A proline at the end of a β-strand lies in the middle of the site considered here, with a helix on one side and a loop from near the C-terminus on the other. It belongs to the endodeoxyribonuclease RusA from Sphingomonadaceae, and the binder is a 112-residue nanobody (VHH). All structures and outcomes are computed, so they describe the predicted quality of an interface and rest on no experiment.

Target sequence: MMEFSFTVPGVPVGKGRPRFVKATGRAYTPEKTASYESLIAYAASQAMRGAQPINAPIGIKVQAVFPIPASWTKKRKESAVWHTSKPDGDNILKALGDALNGIVWADDSQVARTSIAKVYGDVPGLHVFVEALGV

Starting nanobody: EVQLVESGGGLVQAGGSLRLSCVASGIDISDLLMAWYRQPPGNERDWVATIALDVTLYADSVKGRFTVSRDNAKNTLYLQMNSLEPEDTATYYCWDARDQIWGQGTLVTVSS

Predicted starting complex, target first:
């Protein structure tokens, strides 16, 4: 698998993820608890279709699509293109990197190229494109 | 052929309840990541809720009022909508992450 894409439904967030959790020696399935990082991991796992993590340098391209707030004036809604509010793009990338470790790649140090765009748009979600580099 | 068909929309008064269904054919939804979106009149599509196995996530505007669930035996995704508000008026769509497809939508109108 040299390239693929996946979508994480929902308003993109850069917060609410648990801090990095070291192994405790016990494996528990969280009951109906959800976090954005868990959802990212699930979507990526589906896209991997059982493949092993990519063993190569990786490029990722991310489009974070936000809904236009219903409370905005008509004038503001009409000019809404670039999302320039929280969450910050680097916090979104951090959540993505933490969630994809061990699923898409072994270590996020393999990610050699990253781009992110935050926009308002018609399908809120996190749209992720992944490709192996230098083949 | 994969199809998603939403139903259960209609006119309901504020404070009322409604349950939407999304029947899938050509695909088994039991292990899929699926979502509900809605498109208010004259606006862009908004995300409402996501389900993956037993994990659920909701937009802040619907938390505590809406519940997403599925019945694997009927291959059907549900959205239970309680305490409806006029702002919930929209066409509701289900969405399948594997095929990235939409249903045709079902219109919900919430009157004052």
């Amino acid at each position: 698998m040299m390239e693929f894409s996946f979508t994480v439904p929902g308003v993109p967030v850069g917060k609410g993820r648990p801090r990095f959790v070291k192994a405790t020696g016990r494996a528990y399935t969280p009951e109906k608890t959800a976090s954005y990082e868990s959802l990212i991991a699930y979507a990526a796992s589906q896209a991997m279709r059982g493949a092993q993590p990519i063993n190569a340098p990786i490029g990722i391209k991310v489009q974070a699509v936000f809904p236009i707030p219903a409370s905005w004036t008509k004038k503001r809604k009409e000019s809404a293109v670039w999302h320039t509010s929280k969450p910050d793009g680097d916090n979104i990338l951090k959540a993505l990197g933490d969630a994809l470790n061990g699923i898409v790649w072994a270590d996020d140090s393999q990610v050699a190229r990253t781009s992110i765009a935050k926009v308002y748009g018609d399908v809120p979600g996190l749209h992720v494109f992944v490709e192996a580099l230098g083949v | 052929e994969v199809q998603l068909v939403e139903s259960g929309g209609g006119l309901v008064q504020a404070g009322g309840s409604l349950r939407l269904s999304c029947v899938a054919s050509g695909i088994d939804i039991s292990d899929l990541l699926m979502a509900w979106y809605r498109q208010p009149p004259g606006n862009e599509r908004d995300w409402v809720a996501t389900i993956a196995l037993d994990v659920t996530l909701y937009a802040d505007s619907v938390k505590g009022r809406f519940t997403v669930s599925r019945d694997n035996a009927k291959n059907t995704l549900y959205l239970q909508m309680n305490s409806l508000e006029p702002e919930d008026t929209a066409t509701y769509y289900c969405w399948d992450a594997r095929d990235q497809i939409w249903g045709q939508g079902t219109l919900v109108t919430v009157s004052s």

Numbering runs sequentially along each chain and follows no antibody scheme. In the starting model, that proline, target P9, is surrounded by nanobody L33, A35, Y37, W47 and W95. The target helix presents L39, Y42, A43 and Q46 to CDR1 and CDR2, while the target loop containing D122, V123 and P124 meets the nanobody framework. All substitutions are in the nanobody. Each mutant is built from and compared with the reference, the best design up to that point, which is initially the starting sequence.

T50->P is predicted to diminish binding. In the reference, this CDR2 threonine rests against L39 of the target helix, whereas the mutant cannot be placed on the target with confidence. Proline removes both the hydroxyl and the backbone NH, and it may distort the strand that leads into CDR2.

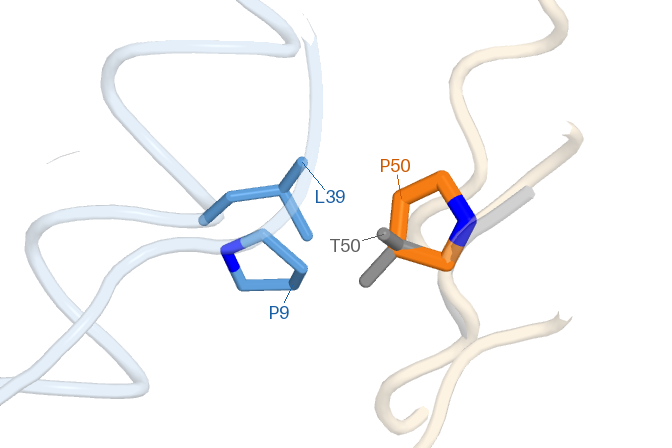
T50->P is shown near target P9 and L39, with the old side chain in gray, the new one in orange and target residues in blue. Throughout, dashed lines are the polar contacts of just the one model drawn; the description keeps to bonds found in a majority of the models.

For D31->E + L57->R, the predicted effect is negative. D31 in CDR1 forms a hydrogen bond to target Y42 through its backbone, and L57 in CDR2 only grazes target A34 and L39. The mutant has no reliable docking model. A long, charged arginine may be ill suited to those nonpolar neighbors, but its effect cannot be separated from that of the longer acid at position 31.

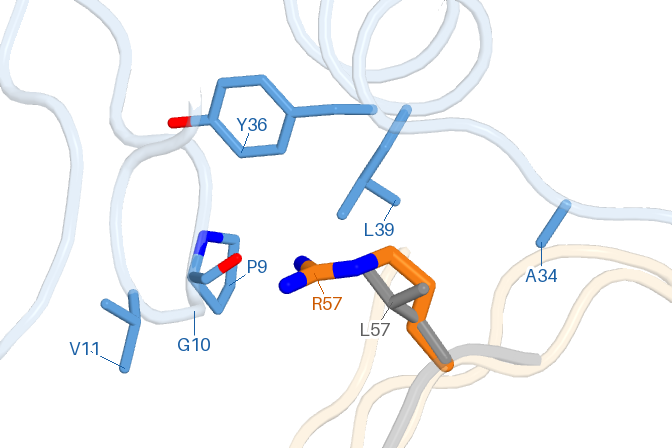
L57->R is overlaid on the earlier design's pose, with nearby target residues including A34, Y36 and L39.

The A35->I mutant is inferior by the score. The methyl group of this CDR1 alanine lies directly against target P9, and with isoleucine in its place the binding mode becomes uncertain. The likely reason is steric: a branched side chain needs more room than the proline ring leaves, however well the two match in hydrophobicity.

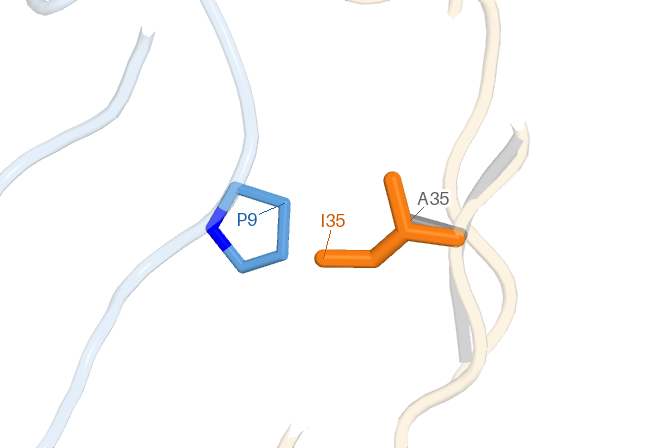
A35->I is shown beside target P9, with the mutant superimposed on the earlier design's pose.

L33->V + A35->V is computed to be unfavorable. L33 in CDR1 bridges target P9 and the helix residues L39, Y42 and A43, and its backbone forms a hydrogen bond to target Q46. The mutant shortens this side chain while enlarging its neighbor over P9, and no dependable complex emerges. Crowding at position 35 would agree with the isoleucine result, although the pair does not show which valine is responsible.

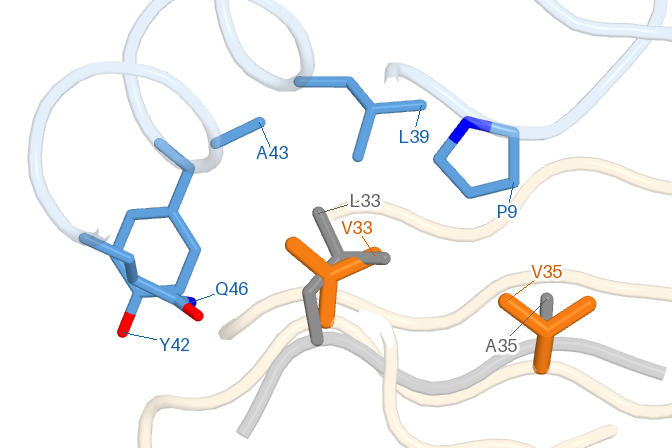
L33->V + A35->V is shown with target P9, L39, Y42, A43 and Q46.

The predicted effect of A35->S + T50->K is negative. The original residues touch target P9 and L39, respectively, and the mutant's position on the target is unresolved. Serine brings a hydroxyl to a nonpolar contact, and lysine brings length and charge. Either could be costly to bury, so the starting design remains the reference.

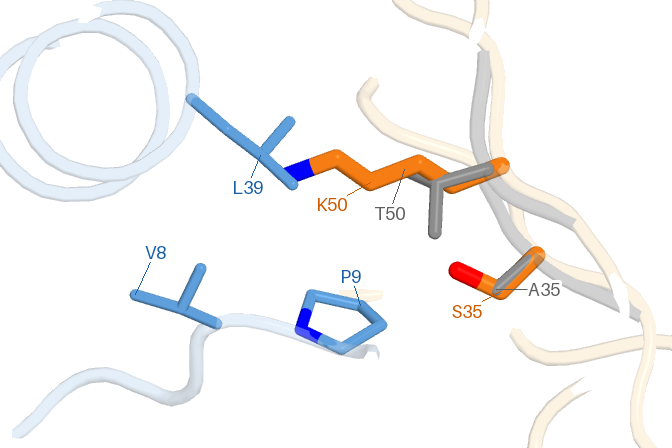
A35->S + T50->K is laid onto the earlier design's pose near target V8, P9 and L39.

L33->I is predicted to boost binding by a large margin. Isoleucine keeps the contacts of leucine with target P9, L39, Y42 and A43, though the backbone hydrogen bond to target Q46 is lost. The gains appear elsewhere: framework W47 now reaches target V11 and P124, and nanobody T50 forms a hydrogen bond to the backbone of target P9.

The two side chains have the same size and differ in where they branch. Branching at the β-carbon suits a strand, and it plausibly lets this face of the nanobody settle more closely around the proline. The mutant becomes the reference.

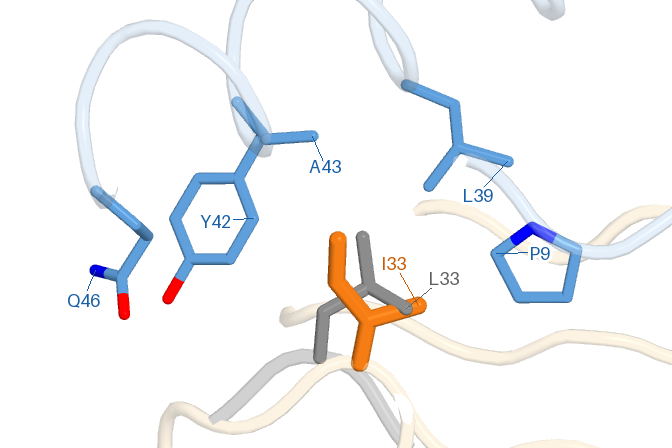
L33->I is shown among target P9, L39, Y42, A43 and Q46.

A52->M is computed to be strongly unfavorable. This CDR2 alanine sits against the ring of target Y42, and the methionine mutant yields no trustworthy arrangement of the two proteins. A methyl group probably fills the available space, so that a longer side chain holds CDR2 away from the helix.

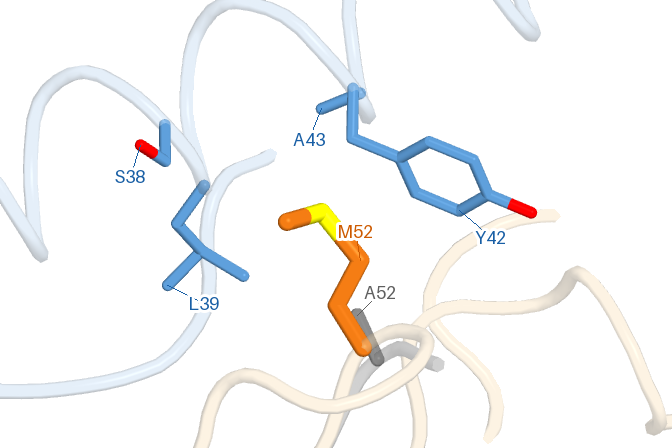
A52->M is shown beside target S38, L39, Y42 and A43.

I33->T leaves predicted binding essentially unchanged. Of the target residues touched by isoleucine, threonine retains only P9, giving up L39, Y42 and A43. Meanwhile V55 in CDR2 comes into contact with target S38 and L39, which may compensate. Since threonine is also β-branched, the tie suggests that shape matters here at least as much as hydrophobic surface. The reference keeps I33.

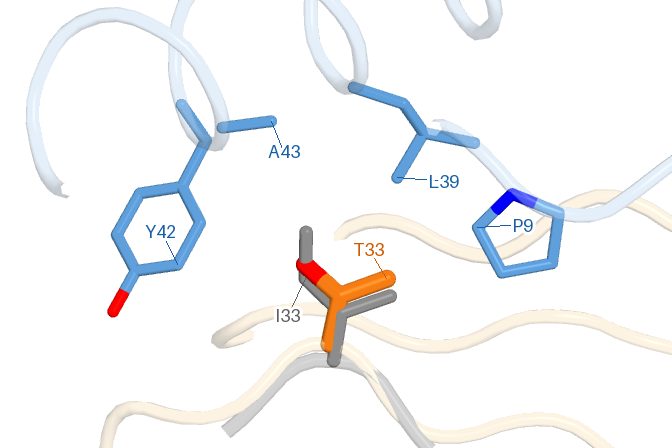
I33->T is shown with target P9, L39, Y42 and A43.

With T50->I, the predicted effect is strongly negative. In the current reference, T50 touches target P9 and L39 and forms a hydrogen bond to the P9 backbone. The mutant has no well-defined binding mode. Isoleucine preserves the branching but replaces the hydroxyl with a larger nonpolar group. Together with the proline and lysine mutants, this suggests a position suited to a small, neutral, polar residue that sits comfortably in a strand.

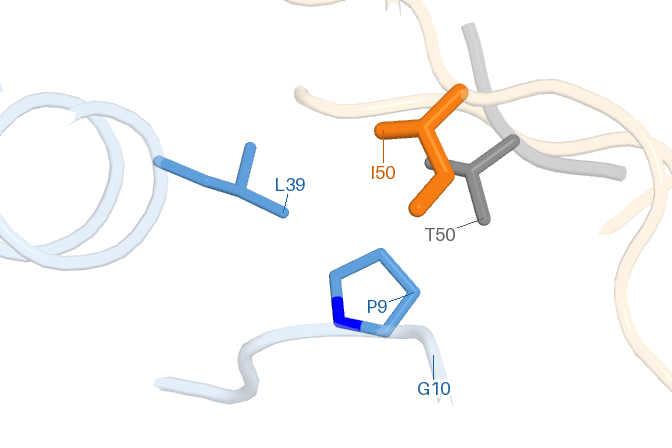
T50->I is shown next to target P9, G10 and L39.

I33->Y is far inferior by the score. Isoleucine fits between target P9 and the helix face formed by L39, Y42 and A43, whereas the tyrosine mutant cannot be docked reliably. An aromatic ring is presumably too large for a space that accepts isoleucine and threonine.

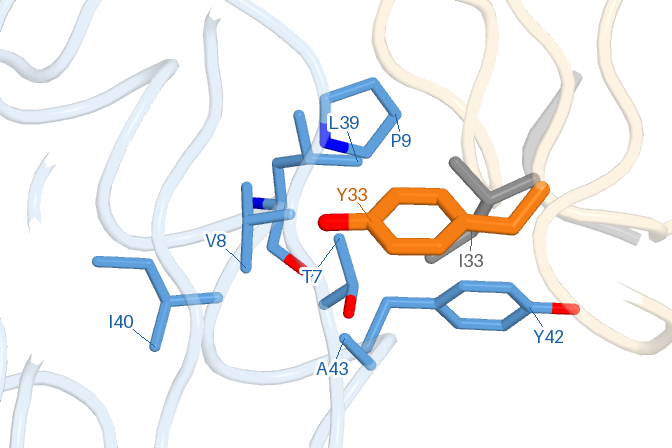
I33->Y is overlaid on the earlier design's pose, among target residues including P9, L39, Y42 and A43.

A35->I, now in the I33 background, is predicted to diminish binding sharply. A35 still contacts target P9 in the reference, and its replacement again leaves the complex poorly determined. The same direction of effect in both backgrounds supports the inference that there is little spare room over the proline.

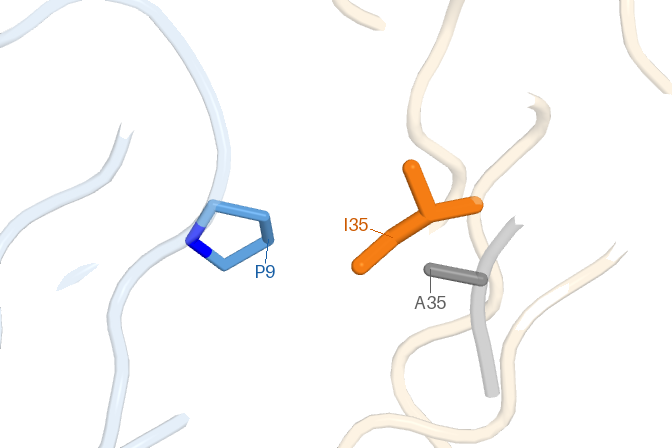
A35->I is shown against target P9 in the I33 background.

R98->T is computed to be favorable. Neither arginine nor threonine at this CDR3 position makes a persistent contact with the target in this comparison. Elsewhere, nanobody W95 gains a contact with target V123, and the hydrogen bond from T50 to the target P9 backbone disappears.

These changes do not clearly explain the gain. In the starting model R98 lies near the positively charged target R49, so relief of electrostatic repulsion is one possibility. T98 is carried forward together with I33.

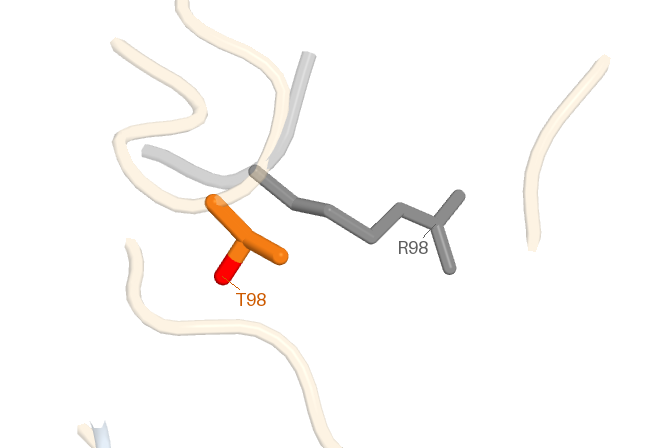
R98->T is shown alone, as no target residue is close enough to be drawn.

A52->V + A97->Y is predicted to diminish binding greatly. A52 touches target Y42, and A97 in CDR3 touches target P9. With both alanines enlarged, the prediction offers no credible placement of the nanobody. Valine may crowd Y42, as methionine appears to, or tyrosine may not fit beside P9, and the mutant cannot distinguish these explanations.

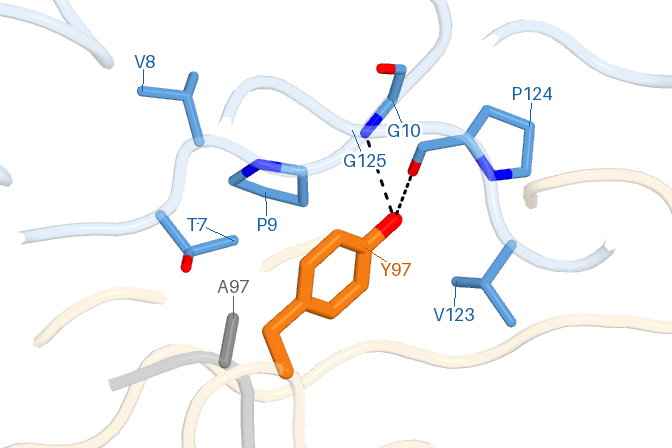
A97->Y, one substitution of the pair, is shown with target residues including T7, P9, V123 and P124.

The predicted effect of A97->K alone is strongly negative. The small nonpolar contact with target P9 gives way to an uncertain binding mode. Lysine probably fits poorly because it is long and because the adjacent stretch of target offers no acidic partner for its charge.

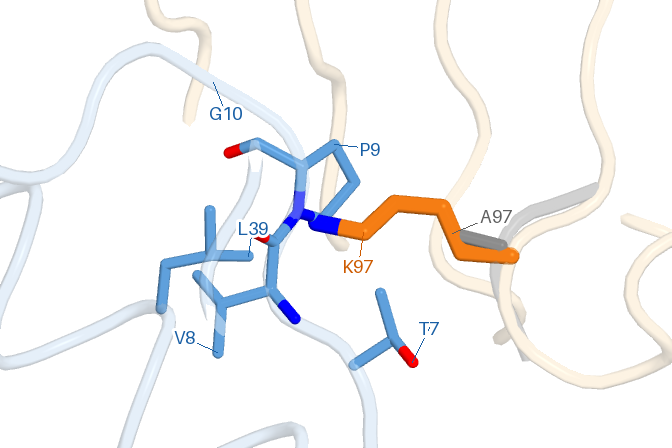
A97->K is superimposed on the earlier design's pose near target T7, V8, P9, G10 and L39.

L53->E is inferior by the score. This CDR2 position contacts target Y42 both before and after the substitution, so the loss is not explained by a missing contact. The difference is more likely chemical. Leucine covers the aromatic ring with hydrocarbon, whereas glutamate places beside it a carboxylate that is better left in water.

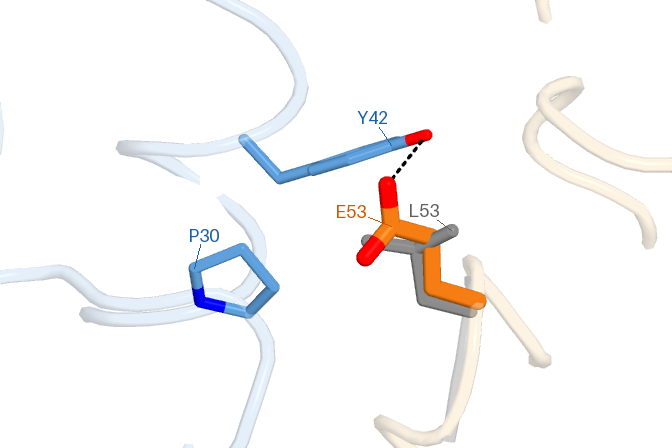
L53->E is shown with target P30 and Y42.

A97->P is computed to be roughly neutral. Proline keeps the contact with target P9 and extends to target T7, but nanobody Q100 loses its hydrogen bond to T7. The gain and the loss may cancel. Position 97 therefore appears to tolerate a compact nonpolar residue larger than alanine, although the reference is unchanged.

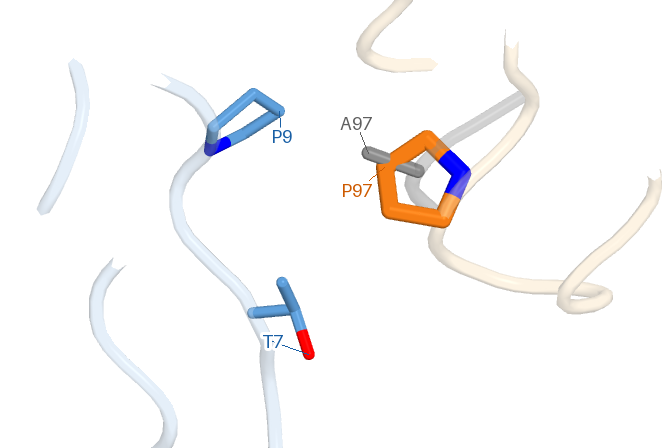
A97->P is shown beside target T7 and P9.

The D31->P + A97->V mutant is superior by the score. The backbone at position 31 keeps its hydrogen bond to target Y42 and adds one to target Q46. Because proline has no backbone NH, it must act through its carbonyl, which the ring may help to hold in place. V97 contacts target T7 as well as P9, and unlike P97 it leaves the Q100 hydrogen bond intact.

Nanobody L57 loses a contact with target Y36, and W95 loses one with target P9, yet the balance is positive. Neither substitution is tested alone, so the credit cannot be assigned. Both enter the reference.

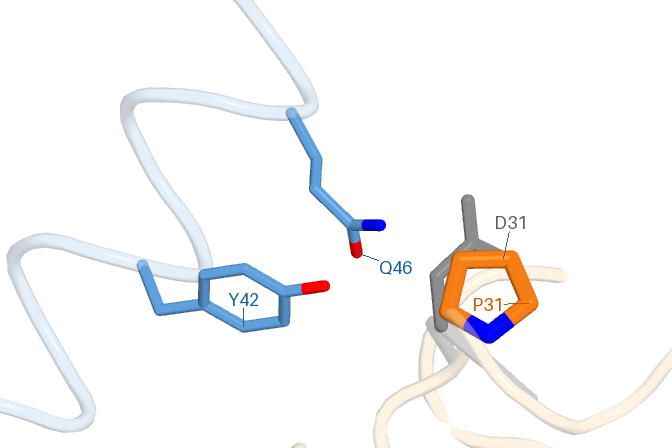
D31->P, one substitution of the pair, is shown with target Y42 and Q46.

L57->I + W95->Q is computed to be unfavorable. Isoleucine at position 57 touches target S35 and L39 just as leucine does. In CDR3, however, W95 lies against target V123, whereas glutamine finds no lasting partner, and the hydrogen bond between nanobody Q100 and target T7 is also lost. The contacts point to removal of the large aromatic side chain as the more likely cause, but the pair does not isolate it.

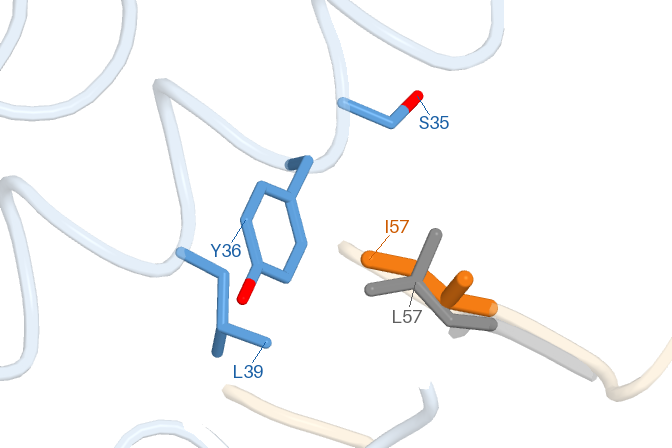
L57->I, one substitution of the pair, is shown with target S35, Y36 and L39.

The best design overall thus carries D31->P + L33->I + A97->V + R98->T. It is far superior to the start by the score, and its interface is predicted with confidence.

Final nanobody: EVQLVESGGGLVQAGGSLRLSCVASGIDISPLIMAWYRQPPGNERDWVATIALDVTLYADSVKGRFTVSRDNAKNTLYLQMNSLEPEDTATYYCWDVTDQIWGQGTLVTVSS

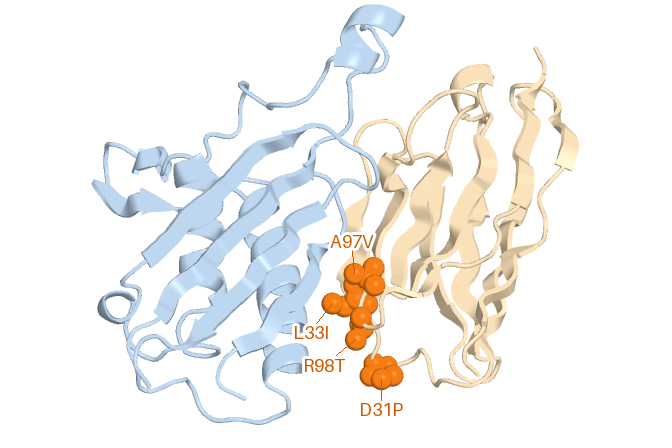
The whole final complex is shown with the target in pale blue, the nanobody in pale orange and the side chains that differ from the start as orange spheres.

For this target, the predictions favor a close fit of compact side chains around P9 and along the L39/Y42/A43 face of the helix. Nanobody position 33 bridges the two and does best with a β-branched residue, isoleucine or, about equally, threonine. Alanine is preferred at positions 35 and 52, threonine at 50, and a small nonpolar residue such as valine at 97. Target Y42 is better covered by leucine than by an acid at position 53, and along with target Q46 it offers hydrogen bonds to the backbone at position 31. At position 98, neutral threonine is favored over arginine, and it forms a hydrogen bond to target Q46 in the final model.

The rest of the modelled interface relies on nanobody Y37, W47, W95 and W102, which cover the target loops at G10/V11 and V123/P124. Polar contacts complete it, notably the salt bridge from nanobody R45 to target D122 and the hydrogen bond from Q100 to target T7. Of these positions only W95 is varied, and only in a pair, so their roles are inferred mainly from the structure. The predictions argue against extra bulk at positions 33, 35, 50 and 52, proline at 50, long side chains at 97, and charge introduced against the nonpolar surface of target P9, L39 and Y42.